Designing a nanobody against ribosomal protein bS20

The target is small ribosomal subunit protein bS20 from Enterobacterales.

Target sequence: MKSSKKRIKQSEKLRRNNMRRKSMIKTFTKRVLSFLSNKDIEQAKYYFNRVQSILDRFSQKNVIHRNKASRKKSRLSKKINQISKLL

Starting nanobody, numbered sequentially along its chain: QVQLVESGGGLVQAGDSLRLSCAASGRTGSFPLMGWFRQAPGKERERVASINLDGSKTDYADSVKGRFTISRDNAKRTLYLQMNTLKPEDTAVYYCAAADGNLNMYWGQGTQVTVSS

All structures and binding effects here are computed predictions, not measurements.

Does P32L + M34W + A97L impair binding?

Result: Yes, predicted binding is impaired. Originally, CDR1 Pro32 rests against target Leu36, while binder Met34 and Ala97 graze target Leu86. The mutant has no reliable pose, and the three larger side chains cannot be judged separately.

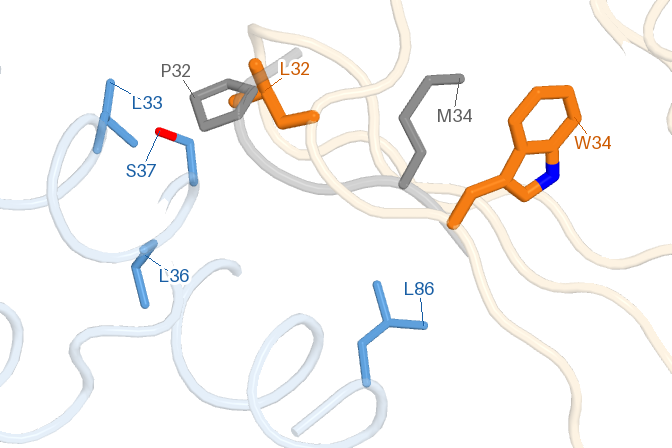
P32L and M34W near target Leu33, Leu36, Ser37 and Leu86, with old side chains gray, new ones orange and target residues blue. These views use one predicted model apiece and draw its polar contacts as dashes; only those that persist from model to model count as bonds in the text.

Is the nanobody a worse binder after L33F?

Result: Yes, it is predicted to bind worse. CDR1 Leu33 nestles against target Leu36, Lys39, Leu86 and Leu87. Phenylalanine, also hydrophobic, yields no dependable pose, suggesting that shape matters here.

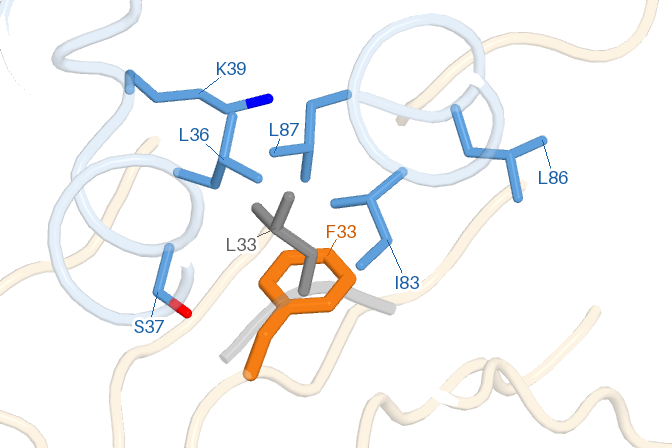
L33F near target Leu36, Lys39, Leu86 and Leu87.

Does L33K + S50Y + D59W make the nanobody stick better?

Result: No, predicted binding is far worse, and the pose is uncertain. The replacements put a charge at hydrophobic binder Leu33, enlarge CDR2 Ser50, which hydrogen-bonds to target Lys39 and the Leu86 backbone, and remove binder Asp59's salt bridge to that lysine. Any could contribute.

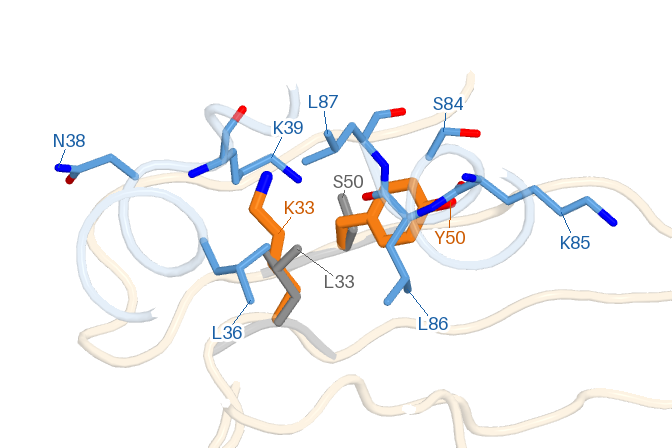
L33K and S50Y laid onto the earlier pose, near target Lys39, Leu86 and Leu87.

Is N52K + D59F + D100E neutral for binding?

Result: No, it is predicted to be detrimental. CDR2 Asn52 normally hydrogen-bonds to the target's Ser37 backbone, and CDR3 Asp100 only brushes target Leu36. No trustworthy pose emerges, but adding lysine and removing binder Asp59, both near target Lys39, plausibly worsens the charge match.

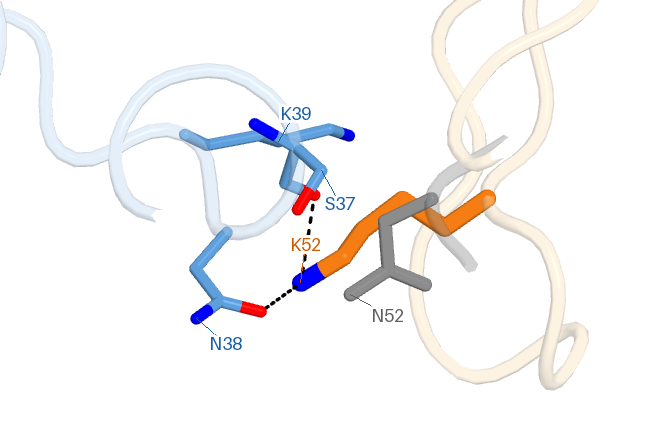
N52K near target Ser37, Asn38 and Lys39.

Would you expect L103Y + N104E + M105L to loosen the hold?

Result: No, the modelled hold tightens, and this mutant becomes the incumbent. In CDR3, Leu103 contacts target Leu36, Phe48, Lys79 and Ile83, whereas Tyr103 lies against target Leu33, Ser34, Ser37 and Ile83. Glu104 turns a hydrogen bond with target Lys79 into a salt bridge. Leu105 keeps methionine's contacts with target Gln82 and Leu86 but loses Ile83.

Elsewhere, binder Asn52 switches its hydrogen bond to target Asn38, and binder Lys57 pairs with target Asp40. The gain belongs to the replacements as a group.

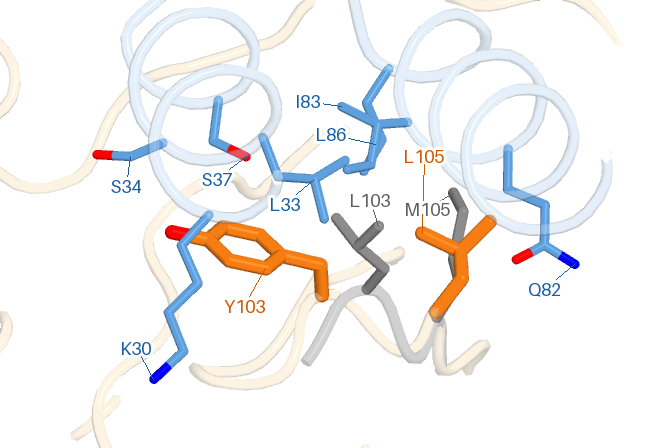
L103Y and M105L near target Leu33, Ser34, Ser37, Gln82, Ile83 and Leu86, with the old binder laid onto the new pose.

Does L33G + T58S + Y103D impair binding?

Result: Yes, predicted binding suffers badly, with no credible pose. Binder Leu33 loses the side chain that meets target Ser37 and Leu86, and binder Tyr103 trades its ring for a small acid. These losses probably outweigh changing CDR2 Thr58, which scarcely reaches target Lys39.

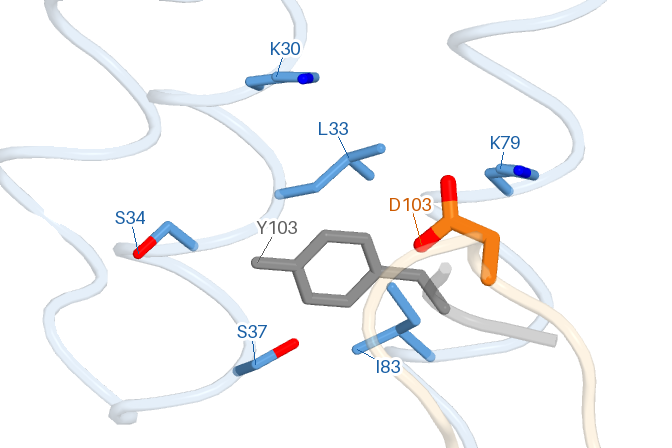
Y103D laid onto the earlier pose, near target Leu33, Ser34, Ser37 and Ile83.

Does S50V give a worse binder than the incumbent?

Result: Yes, computed binding is worse, and the pose is unresolved. Valine lacks the hydroxyl of binder Ser50, so the likely cost is hydrogen bonding to target Lys39 and the Leu86 backbone.

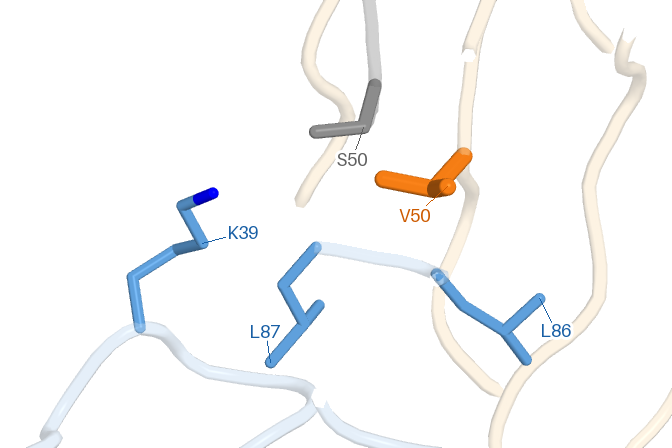
S50V near target Lys39, Leu86 and Leu87.

Does Y103F make the nanobody stick better?

Result: No, predicted binding worsens. The ring still meets target Leu33, Ser37 and Ile83, but its contact with Ser34 disappears, as does the salt bridge between binder Lys57 and target Asp40. Tyrosine's hydroxyl apparently helps position the binder.

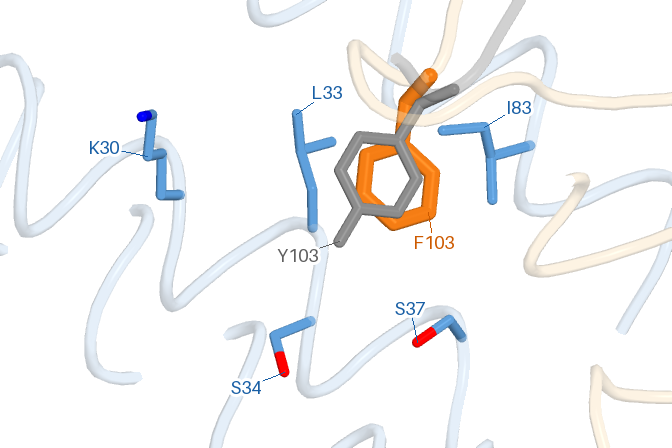
Y103F near target Leu33, Ser34, Ser37 and Ile83.

Is N52V a neutral change?

Result: No, it is predicted to be highly detrimental. Binder Asn52 touches and hydrogen-bonds to target Asn38. Valine leaves no convincing pose, perhaps because it cannot reproduce that polar fit.

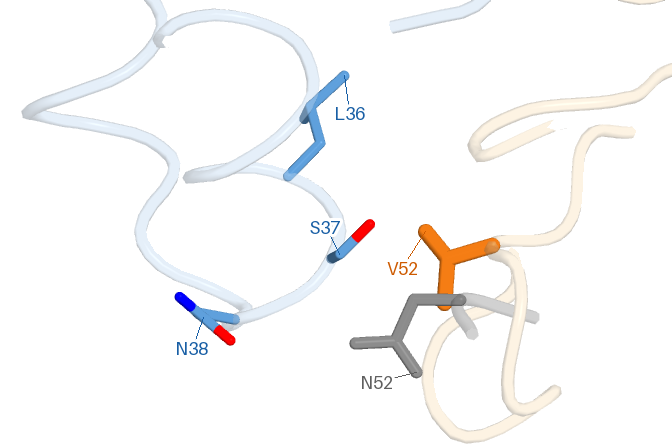
N52V near target Leu36, Ser37 and Asn38.

Would you expect A99L to loosen the hold?

Result: No, it tightens the predicted hold and is carried forward. CDR3 Ala99 only skims target Leu86, while leucine reaches target Ile83. The longer side chain probably fills spare room against this hydrophobic surface.

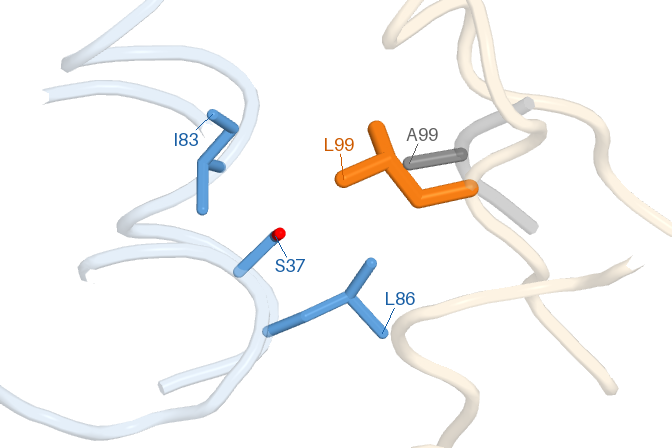
A99L near target Ser37, Ile83 and Leu86.

Does N52D + K57R + N102D impair binding?

Result: Yes, modelled binding falls sharply, and no pose is dependable. Aspartate replaces the binder amide that bonds to target Asn38, arginine reshapes the partner of target Asp40, and another acid appears at CDR3 position 102, previously in faint contact with target Lys79. The cause cannot be isolated.

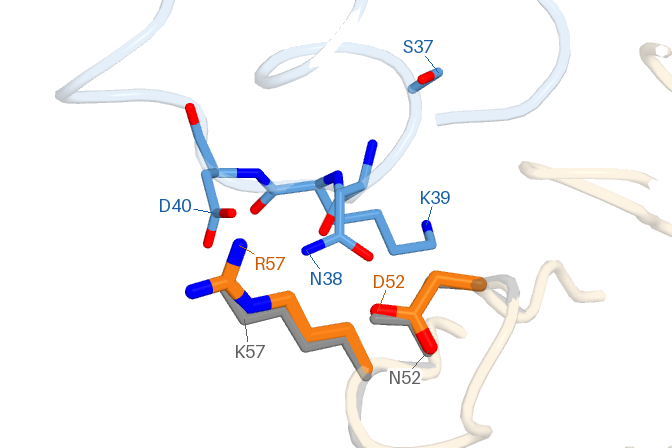
K57R and N52D laid onto the earlier pose, near target Ser37, Asn38, Lys39 and Asp40.

Is the nanobody a worse binder after N52Q?

Result: Yes, it is predicted to bind far worse. The longer amide bonds to the target's Ser37 backbone instead of Asn38. Binder Leu33, Ser50 and Lys57 lose contacts with target Lys39, although binder Asp59 gains one. Position 52 seems to need the right reach as well as polarity.

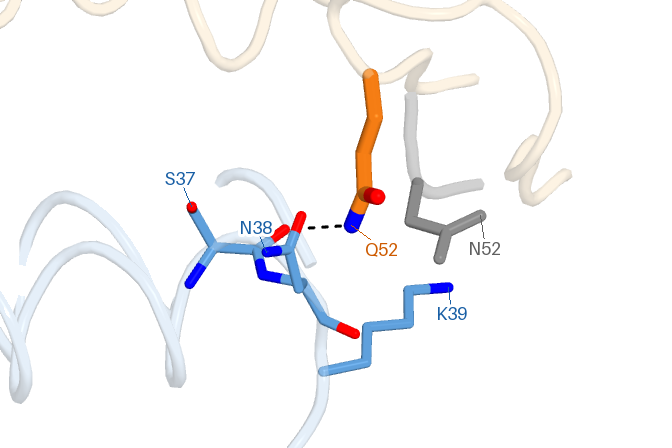
N52Q near target Ser37, Asn38 and Lys39.

Does L33F make the current incumbent stick better?

Result: No, predicted binding is much worse. Phenylalanine keeps target Leu86 and exchanges Lys39 for Leu87. Despite new contacts elsewhere, binder Ser50 loses its bond to the target's Leu86 backbone, and binder Asn52 no longer nestles against target Asn38. The ring may unsettle CDR2.

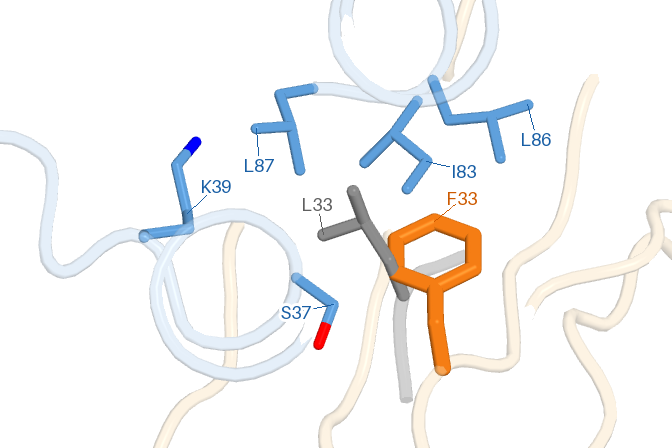
L33F near target Ser37, Lys39, Ile83, Leu86 and Leu87.

Is N52L + Y103F + E104Y neutral for binding?

Result: No, the predicted loss is large, with no reliable pose. The binder gives up the amide that bonds to target Asn38, the tyrosine that now bonds to the target's Ser34 backbone, and the acid paired with target Lys79. Their combined loss is a plausible explanation.

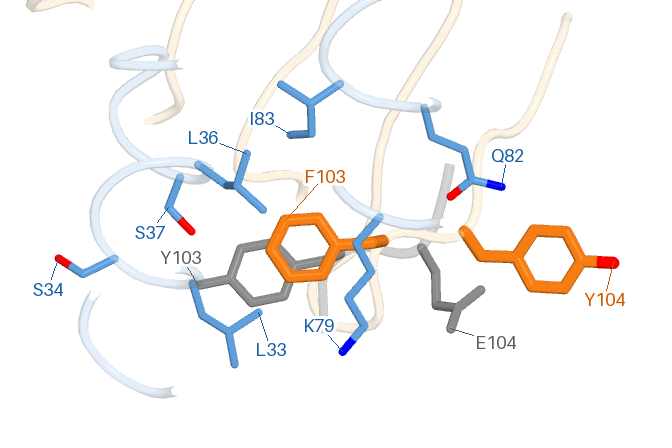
Y103F and E104Y near target Leu33, Ser34, Ser37, Lys79 and Ile83.

Would you expect Y103L to loosen the hold?

Result: Yes, the modelled hold loosens greatly, and the pose becomes uncertain. Binder Tyr103 spans target Leu33, Ser37 and Ile83 and bonds to the Ser34 backbone. Leucine is the original residue, but the evolved interface appears to depend on tyrosine's ring and hydroxyl.

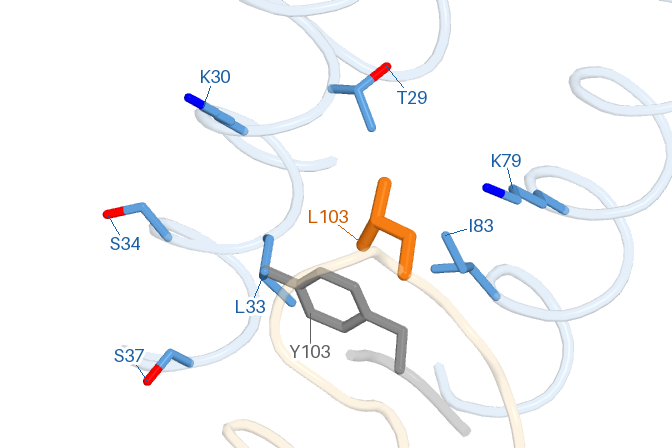
Y103L near target Leu33, Ser34, Ser37, Lys79 and Ile83.

Does I51W + T58W + D59F impair binding?

Result: Yes, predicted binding is severely impaired. CDR2 Ile51 and Thr58 hardly touch target Lys39, while binder Asp59 forms a salt bridge with it. No credible pose remains, so crowding by aromatic rings cannot be distinguished from loss of charge.

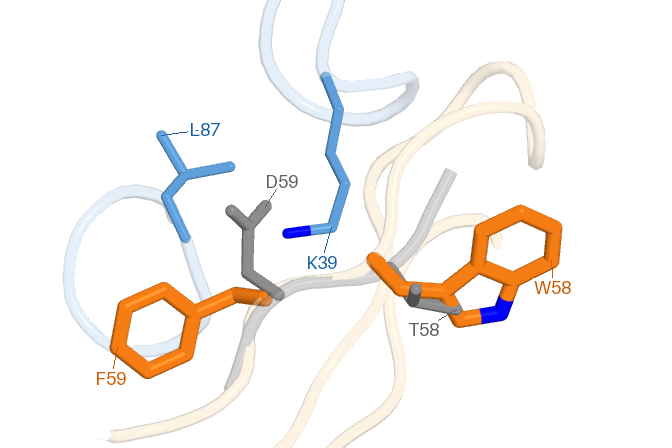
D59F and T58W laid onto the earlier pose, near target Lys39 and Leu87.

Does G35A give a worse binder than the incumbent?

Result: No, it is predicted to bind better and is kept. CDR1 Gly35 barely reaches target Leu86, whereas alanine's methyl group rests against it. Binder Leu33 gains contact with target Leu87, and binder Ser50 bonds to that residue's backbone. This closer fit apparently outweighs the loss of binder Leu33 and Asp59 interactions with target Lys39, and of binder Tyr103's contact with target Ile83.

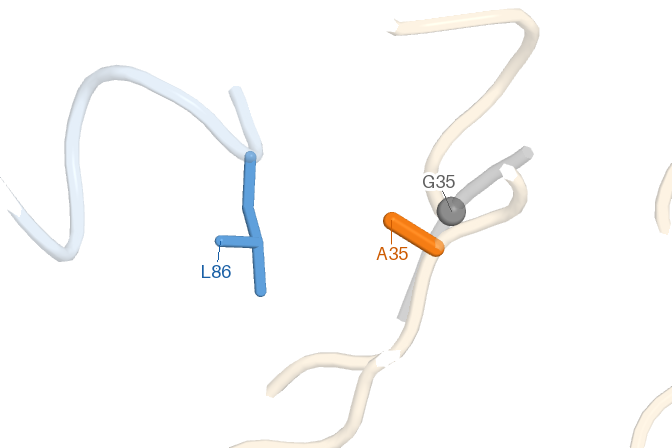
G35A near target Leu86.

The best design carries G35A + A99L + L103Y + N104E + M105L. It is predicted to bind far better than the starting nanobody, with moderate confidence in its interface.

Final sequence: QVQLVESGGGLVQAGDSLRLSCAASGRTGSFPLMAWFRQAPGKERERVASINLDGSKTDYADSVKGRFTISRDNAKRTLYLQMNTLKPEDTAVYYCAALDGNYELYWGQGTQVTVSS

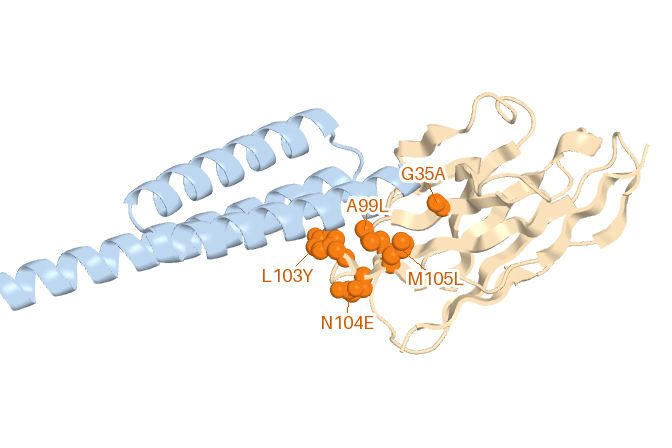
The final complex, with the target pale blue, the binder pale orange and side chains that differ from the start as orange spheres.

The predictions favor close hydrophobic packing around target Ile83, Leu86 and Leu87, supplied by binder Leu33, Ala35, Phe37, Leu99 and Leu105. Modest enlargement helps at binder positions 35 and 99, where contact is initially slight.

They also favor precisely sized polar groups: binder Ser50 for target Lys39 and the Leu86 and Leu87 backbone, Asn52 for target Asn38, and Tyr103 along target Leu33, Ser34 and Ser37. Binder Glu104 and Lys57 complement target Lys79 and Asp40, respectively, though neither is tested alone. Binder Asp59's salt bridge appears dispensable.

On these predictions, avoid phenylalanine at binder position 33, valine at 50, valine or glutamine at 52, and phenylalanine or leucine at 103. Even chemically similar replacements can upset the modelled fit.